# Substitutions in a minibinder against mouse butyrophilin-like protein 9

The binder covered an exposed strand edge on the Ig-like V-type domain of mouse butyrophilin-like protein 9, together with an adjoining hydrophobic patch, the domain's N-terminal segment and nearby polar loops. All structures and binding effects described here were computed, not measured.

Target sequence: GSGSDPHISLQGFSGEGIQLQCSSSGWYPKPKVQWRGHQGQCLSPESEAITQNAQGLFSLETSVIVRGGAHSNVSCIIQNPLLPQKKEFV

Starting design, 70 residues: NKEENKDEEPGSPIPTAFLLRLPDGRFFQFAFQSKTPPSQERIERIGKERARQMGFSPEDVLNAIRSMFQ

A model of the two together, with the target as the first chain:
């Protein structure tokens, strides 16, 4: 399944940063999650948790801390890990 | 003999959420799904439409999106 739309929530303020969490459920197979910030920079997650329910569907929760004030715009992108990379060696 | 110009996932949506900090101090969030990686133009179009629907400034949302891609 393609899962639910991701939702970003404010977890709190930590020093000069903002802790944000992205969550989504209903995925199959296990999804890849990516955070992006200013200029499309990939952000390293502070935490990641992926769980599986009784129906075999995956849920994810991932968090980041975003500092710098002016660069606090972010996106959370969830992708099917079976997305083709390269499929032709011809 | 297809070229690699078609790197799209068949039938698998790519859901994306954006969280934008606007000049008035409010946070604006919107999400959508697309079957291909969305272009900046599409993100802008959707973001502006959602801003209008939710009573946010479309101009502020557009500027925040553009800032992310610069």
């Amino acid at each position: 399944g393609s899962g639910s739309d991701p939702h970003i929530s404010l977890q709190g303020f930590s020093g000069e940063g903002i802790q944000l969490q992205c969550s989504s459920s209903g995925w199959y197979p296990k999804p890849k999650v990516q955070w992006r910030g200013h200029q499309g920079q990939c952000l390293s997650p502070e935490s990641e948790a992926i769980t599986q329910n009784a129906q075999g569907l995956f849920s994810l929760e991932t968090s980041v801390i975003v500092r710098g004030g002016a660069h606090s715009n972010v996106s959370c992108i969830i992708q099917n890990p079976l997305l083709p990379q390269k499929k032709e060696f011809v | 003999n297809k070229e690699e110009n078609k790197d799209e996932e068949p039938g698998s949506p790519i859901p994306t959420a954006f969280l934008l900090r606007l000049p008035d101090g409010r946070f604006f969030q919107f999400a959508f799904q697309s079957k291909t990686p969305p272009s900046q133009e599409r993100i802008e179009r959707i973001g502006k439409e959602r801003a209008r629907q939710m009573g946010f400034s479309p101009e502020d949302v557009l500027n925040a999106i553009r800032s992310m891609f610069q």

In the starting model, the binder's first strand paired with the target's edge: binder Pro15, Ala17 and Leu19 made backbone hydrogen bonds with target Ile78, Cys76 and Val74, respectively. The second strand lay beside target Asp5 and Ile8, and the end of the second helix met target Gly37, His38 and Gln39. Each mutant was made from, and compared with, the working design, meaning the best sequence up to that point.

## T16I

Predicted affinity was lower with T16I, in the binder's first strand. Thr16 had rested against target Ile77, but the mutant could not be placed confidently on the target. Isoleucine keeps threonine's branched shape and would ordinarily suit a nonpolar neighbour, so the contacts did not explain the result. The starting sequence remained the working design.

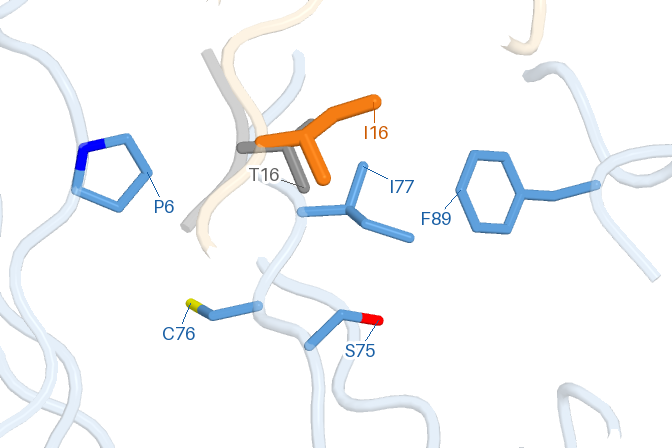
T16I, with the old side chain in gray, the new one in orange and target residues, including Ser75, Ile77 and Phe89, in blue. Here and below, any dashes link polar atoms that lie close in one sampled model; the text goes by what most predictions agree on, which may be fewer bonds.

## E9I and L19I

Together, E9I and L19I gave far lower predicted affinity. Binder Glu9, in a loop, had no stable partner, whereas Leu19 in the first strand had nestled against target Ile8 and Leu20. No reliable complex emerged. Moving the side-chain branch closer to the backbone may have spoiled the fit at position 19, though the loop substitution could also have contributed.

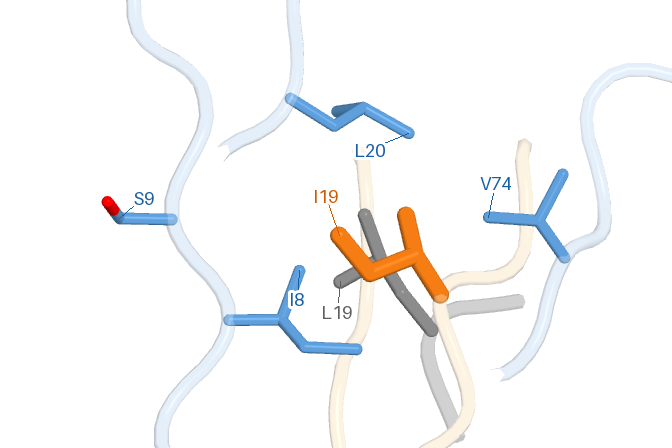
L19I beside target Ile8, Leu20 and Val74.

## A64H and M68H

Predicted affinity fell sharply with A64H and M68H, both in the second helix. Binder Ala64 had only grazed target Asn73, while Met68 had lain across target Gly37, Asn73 and Val74. The mutant's placement was uncertain. Rigid, polar rings may have fitted poorly where a methyl group and a flexible chain had been, but their effects could not be separated.

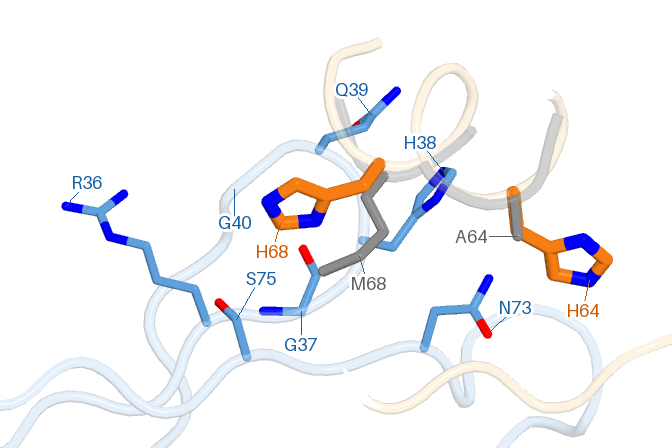
A64H and M68H overlaid on the working design's pose, near target Gly37, His38, Gln39 and Asn73.

## L20F

The first-strand substitution L20F lowered predicted affinity. Binder Leu20 had leaned on target Asn73, and the phenylalanine mutant yielded no dependable binding geometry. The larger, flat ring was perhaps harder to accommodate beside this polar loop.

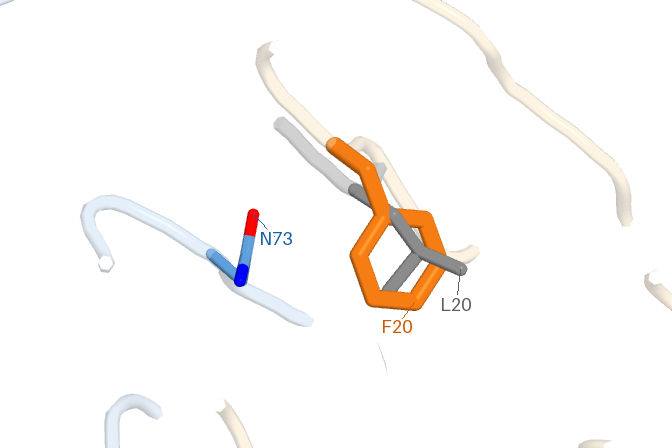
L20F next to target Asn73.

## F18D and Q33M

The mutant carrying F18D and Q33M had much lower predicted affinity. Binder Phe18, in the first strand, had covered target Ser75, and Gln33, in the second, had hydrogen-bonded to target Asp5. The new complex was too uncertain to read. Aspartate is a poor strand former and methionine cannot donate glutamine's hydrogen bond, so either substitution could have been responsible.

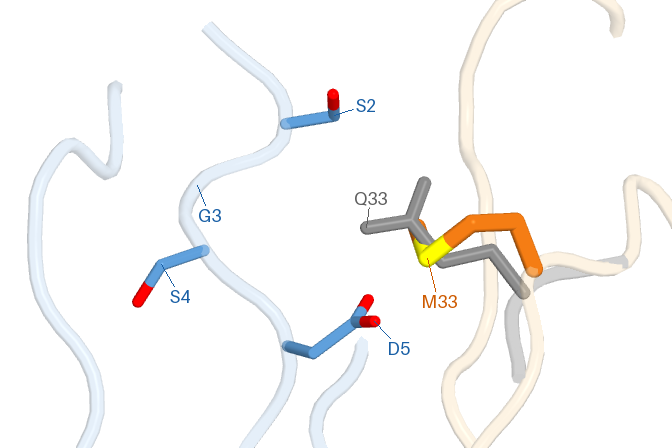
Q33M overlaid on the working design's pose, with target Ser2 through Asp5.

## Q33R

With Q33R, predicted affinity was far higher. Where binder Gln33 had offered a neutral hydrogen bond to target Asp5, arginine formed a salt bridge and also hydrogen-bonded to the backbone of target Ser2 and Gly3. Its long reach and positively charged, donor-rich tip probably suited this acidic N-terminal segment and its exposed carbonyls. This mutant became the working design.

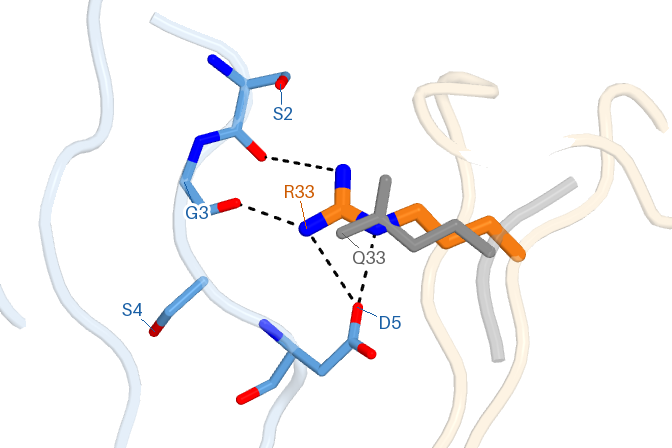
Q33R alongside target Ser2, Gly3, Ser4 and Asp5.

## M68N

M68N, at the end of the second helix, left predicted affinity far lower. Binder Met68 had touched target Gly37, Asn73, Val74 and Ser75 in the working design. Asparagine kept the backbone hydrogen bond with target Gln39 but packed only against Asn73, and binder Gln70 lost its own bond to Gln39. The shorter, polar side chain apparently could not fill the space that methionine occupied.

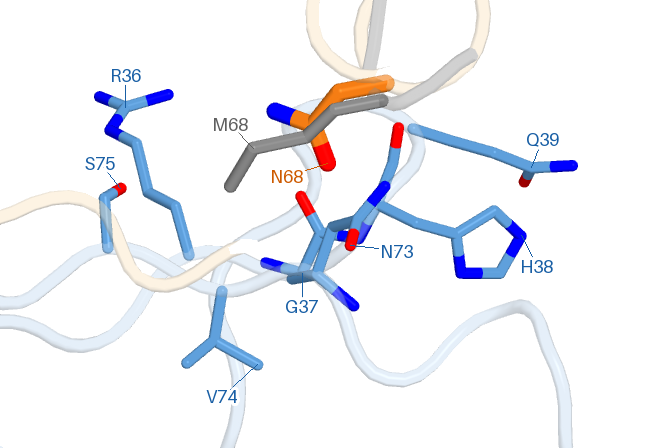
M68N among target Gly37, Gln39, Asn73, Val74 and Ser75.

## A17T and R33N

A large drop in predicted affinity followed A17T and R33N. Binder Ala17 had sat against target Pro6 and Ile8 in the middle of the strand pairing, and Arg33 had held target Asp5. The mutant could not be positioned reliably. Threonine may have crowded a tight site, and asparagine lacked arginine's charge and reach, but neither was tested alone.

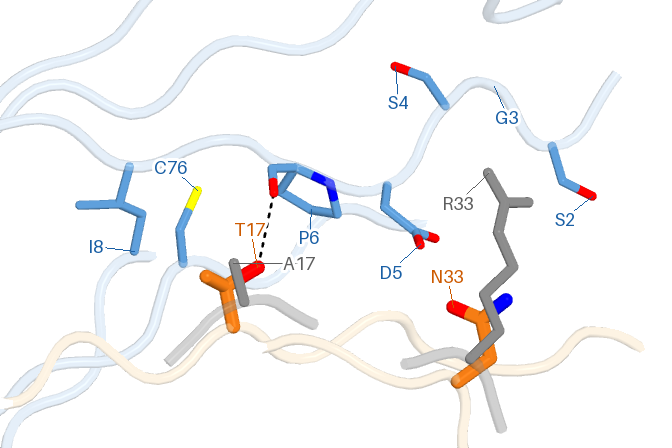
A17T and R33N with target Asp5, Pro6, Ile8 and Cys76.

## T16M and A17M

Predicted affinity was much lower for the adjacent first-strand substitutions T16M and A17M. Binder Thr16 had faced target Ile77, while Ala17 pointed to the other side of the sheet, toward target Pro6 and Ile8. No trustworthy complex was obtained. Crowding at position 17 would fit both this mutant and the one containing A17T, although each carried a second substitution.

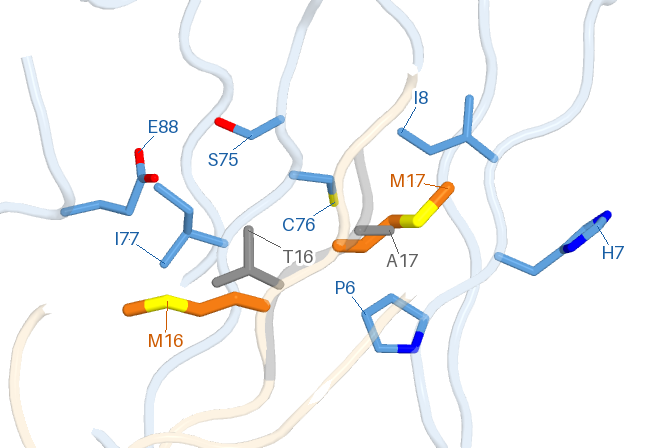
T16M and A17M near target Pro6, Ile8, Cys76 and Ile77.

## I14W

I14W, at the start of the first strand, reduced predicted affinity. Binder Ile14 had made only glancing contact with target Ile77, Ile78 and Gln79, and tryptophan settled more fully against Ile77 and Gln79. The added packing did not account for the loss, and the substitution was not kept.

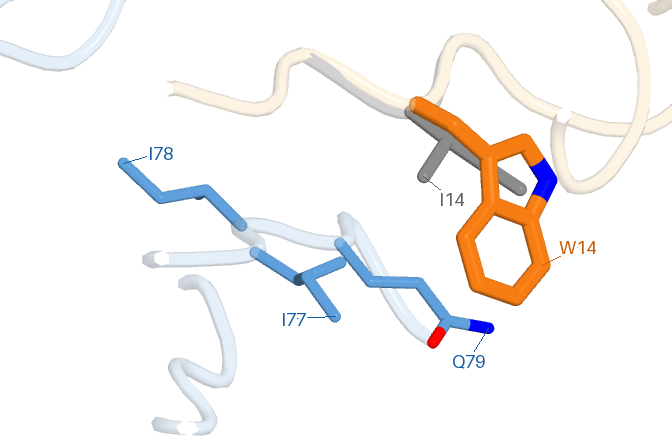
I14W beside target Ile77, Ile78 and Gln79.

## R21S

Predicted affinity went down with R21S, at the other end of that strand. Binder Arg21 had hydrogen-bonded to target Asn73 through its backbone, and serine did the same. With the contact unchanged, the cause was unclear; arginine might have contributed through its charge or by supporting the binder's fold.

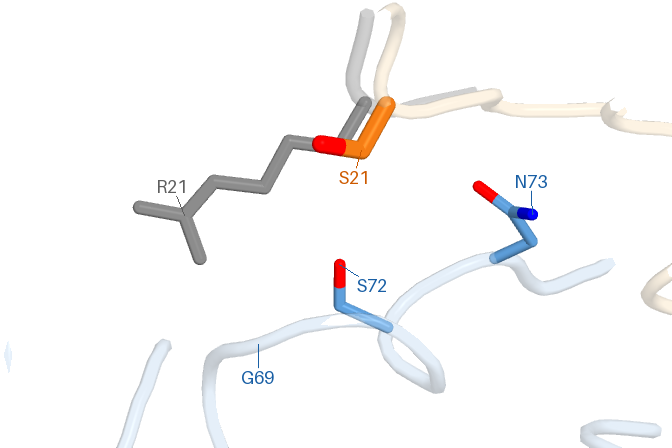
R21S with target Gly69, Ser72 and Asn73.

## F18Y and L20S

Combining F18Y and L20S in the first strand gave lower predicted affinity. Binder Tyr18 covered target Ser75 as phenylalanine had, while Ser20 replaced leucine's packing against target Asn73 with a hydrogen bond.

The surrounding contacts shifted too. Binder Arg21 lost its bond to target Asn73, and binder Ser67 switched from target His38 to Asn73. Binder Leu19 gained packing with target Val74, and binder Met68 a backbone bond with target Gly40. These gains seemingly did not repay what was lost, though neither substitution could be singled out.

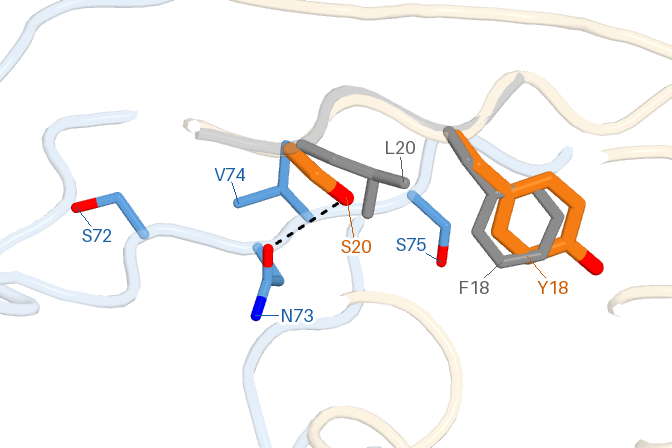
F18Y and L20S along target Ser72 through Ser75.

## Q29H

The second-strand mutant Q29H had far lower predicted affinity. Like binder Gln29, histidine lay against target His7 and Ile8 and hydrogen-bonded to the Ile8 backbone. The contacts therefore did not explain so large a loss. Possibly the rigid ring made that bond with poorer geometry than the flexible amide.

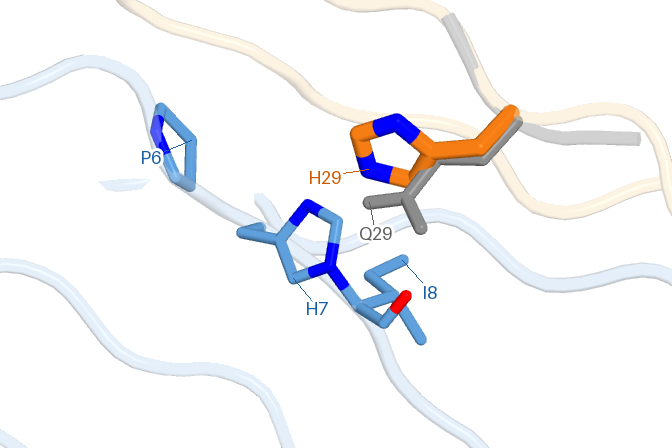
Q29H next to target Pro6, His7 and Ile8.

## R21N and M68S

Predicted affinity dropped steeply with R21N and M68S. Binder Asn21 kept the backbone bond to target Asn73 and added a hydrogen bond to the backbone of target Gly69, while binder Arg33 gained one to target Ser2. On the helix, Ser68 hydrogen-bonded to target Asn73 but gave up methionine's packing, and both it and binder Gln70 lost their bonds to target Gln39. As with M68N, a loosened helix end was a plausible cause, although R21N may have shared in it.

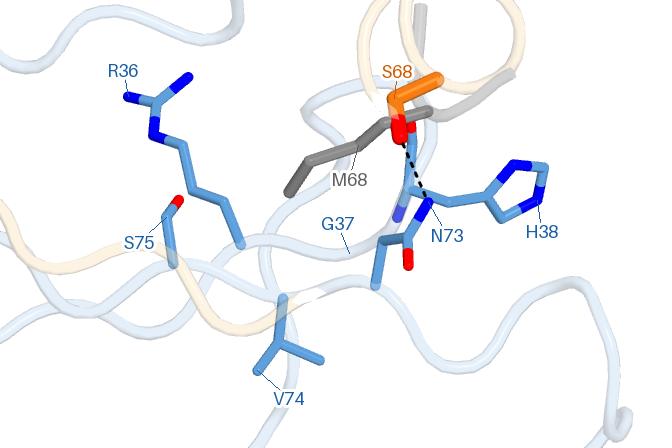
M68S among target Gly37, Asn73, Val74 and Ser75.

## T16I with Arg33 in place

Made in the working design that carried Q33R, T16I raised predicted affinity. Binder Ile16 kept threonine's contact with target Ile77 and also reached target Phe89. Binder Ile14 now packed against target Gln79, and the backbone of binder Gln70 bonded to target His38.

Replacing a hydroxyl with hydrocarbon plausibly suited this nonpolar patch. The same substitution had lowered predicted affinity in the starting design, so its benefit may have depended on Arg33 first steadying the complex. T16I was carried forward.

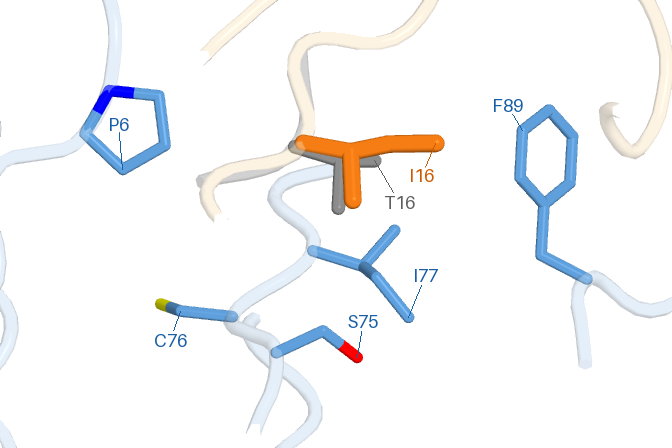
T16I with target Ser75, Ile77 and Phe89.

## L19H and F27S

L19H with F27S brought predicted affinity far below that of the working design. Binder Leu19 had contacted target Ile8 and Leu20, and Phe27, on the second strand, had rested on target Ile18. The mutant found no well-defined position. Both substitutions put polar groups opposite a hydrophobic patch, a likely mismatch, though their separate costs were unknown.

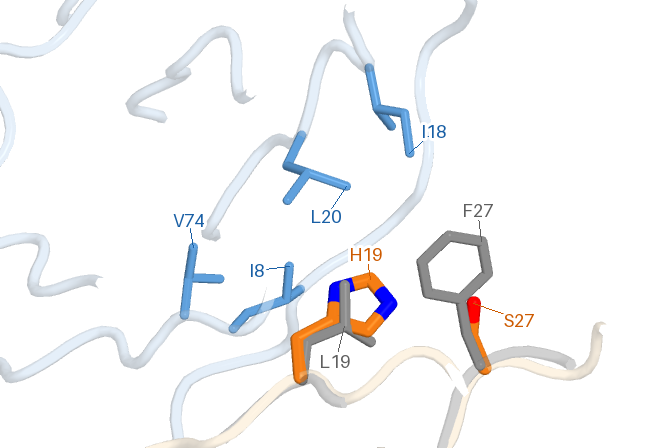
L19H and F27S overlaid on the working design's pose, near target Ile8, Ile18, Leu20 and Val74.

## P10G

Predicted affinity was essentially unchanged by P10G. Binder Pro10, in the loop before the first strand, had just brushed target Pro84, and glycine made no lasting contact. This peripheral position appeared to contribute little, and the working design kept its proline.

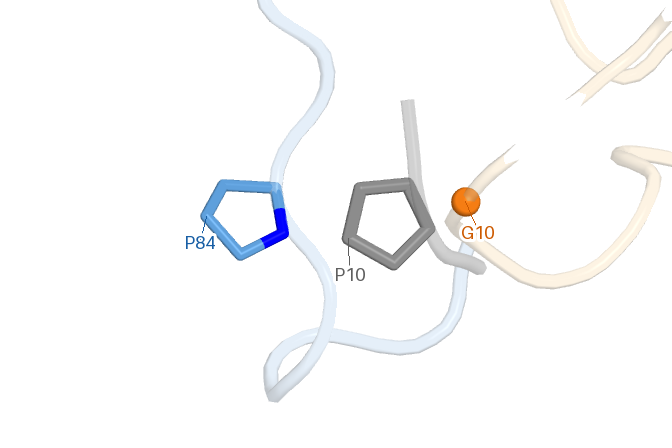
P10G near target Pro84.

## P15A and P37E

The pair P15A and P37E gave higher predicted affinity. In the first strand, binder Ala15 retained proline's contacts with target Pro6 and Trp27 and its backbone bond with target Ile78, though it no longer packed against Ile78. In a loop, binder Glu37 exchanged proline's contact with target Phe89 for a salt bridge to target Arg36. Binder Pro13 gained a backbone bond with target Asn80, while binder Gln29 lost touch with target His7.

The new charge pair, the longer backbone pairing or both could have supplied the gain. The substitutions were kept together.

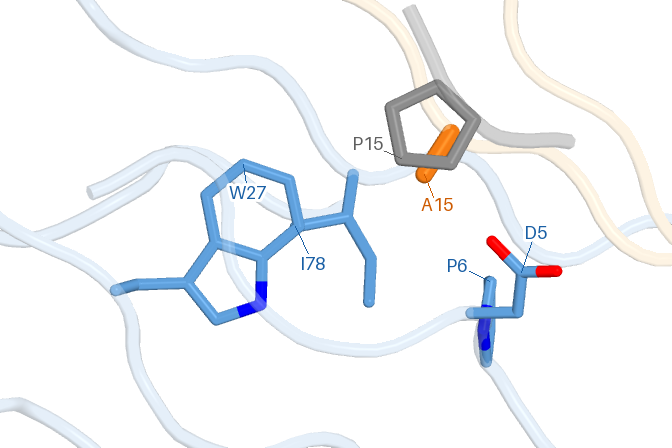
P15A beside target Asp5, Pro6, Trp27 and Ile78.

## The design with P15A, T16I, Q33R and P37E

The best design overall carried these four substitutions. Its predicted affinity was far higher than that of the start, and its interface was modelled with confidence. In that model, binder Ile16 lay against target Ser75 and Ile77, without the earlier Phe89 contact.

Final sequence: NKEENKDEEPGSPIAIAFLLRLPDGRFFQFAFRSKTEPSQERIERIGKERARQMGFSPEDVLNAIRSMFQ

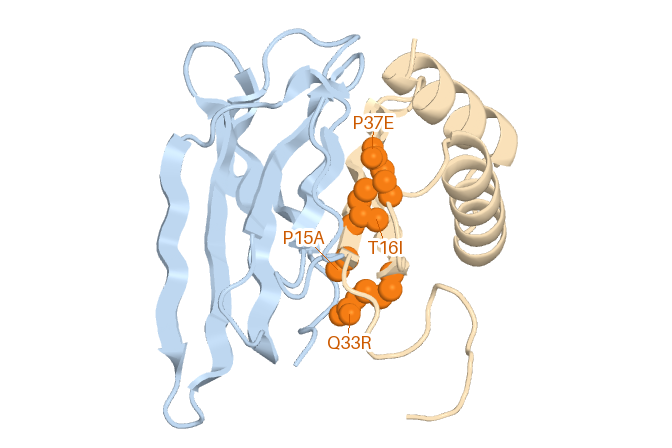
The whole final complex, with the target in pale blue, the binder in pale orange and side chains that differ from the start as orange spheres.

## What this target wants from a binder

The predictions favored a binder strand paired with the target edge from Val74 to Ile78. On one face, small residues at binder positions 15 and 17 and leucine at 19 met target Pro6, Trp27, Ile8 and Leu20. On the other, binder Ile16, Phe18 and Leu20 covered target Ile77, Ser75 and Asn73, with isoleucine favored only once Arg33 was present.

Around that strand, the clearest single gain came from arginine at binder position 33, facing target Asp5 and the nearby backbone. The models also preferred glutamine at 29 beside target Ile8, arginine over serine at 21, and the long, flexible methionine at 68 between target Gly37 and Asn73. Glutamate at binder position 37, opposite target Arg36, was favored in combination with Ala15.

The predictions disfavored polar replacements at binder position 68, larger aromatics at 14 and 20, and histidine at 29. On the less direct evidence of double mutants, they also argued against enlarging Ala17 or replacing Phe18, Leu19 or Phe27. Mutants that gained hydrogen bonds while giving up nonpolar packing still had lower predicted affinity.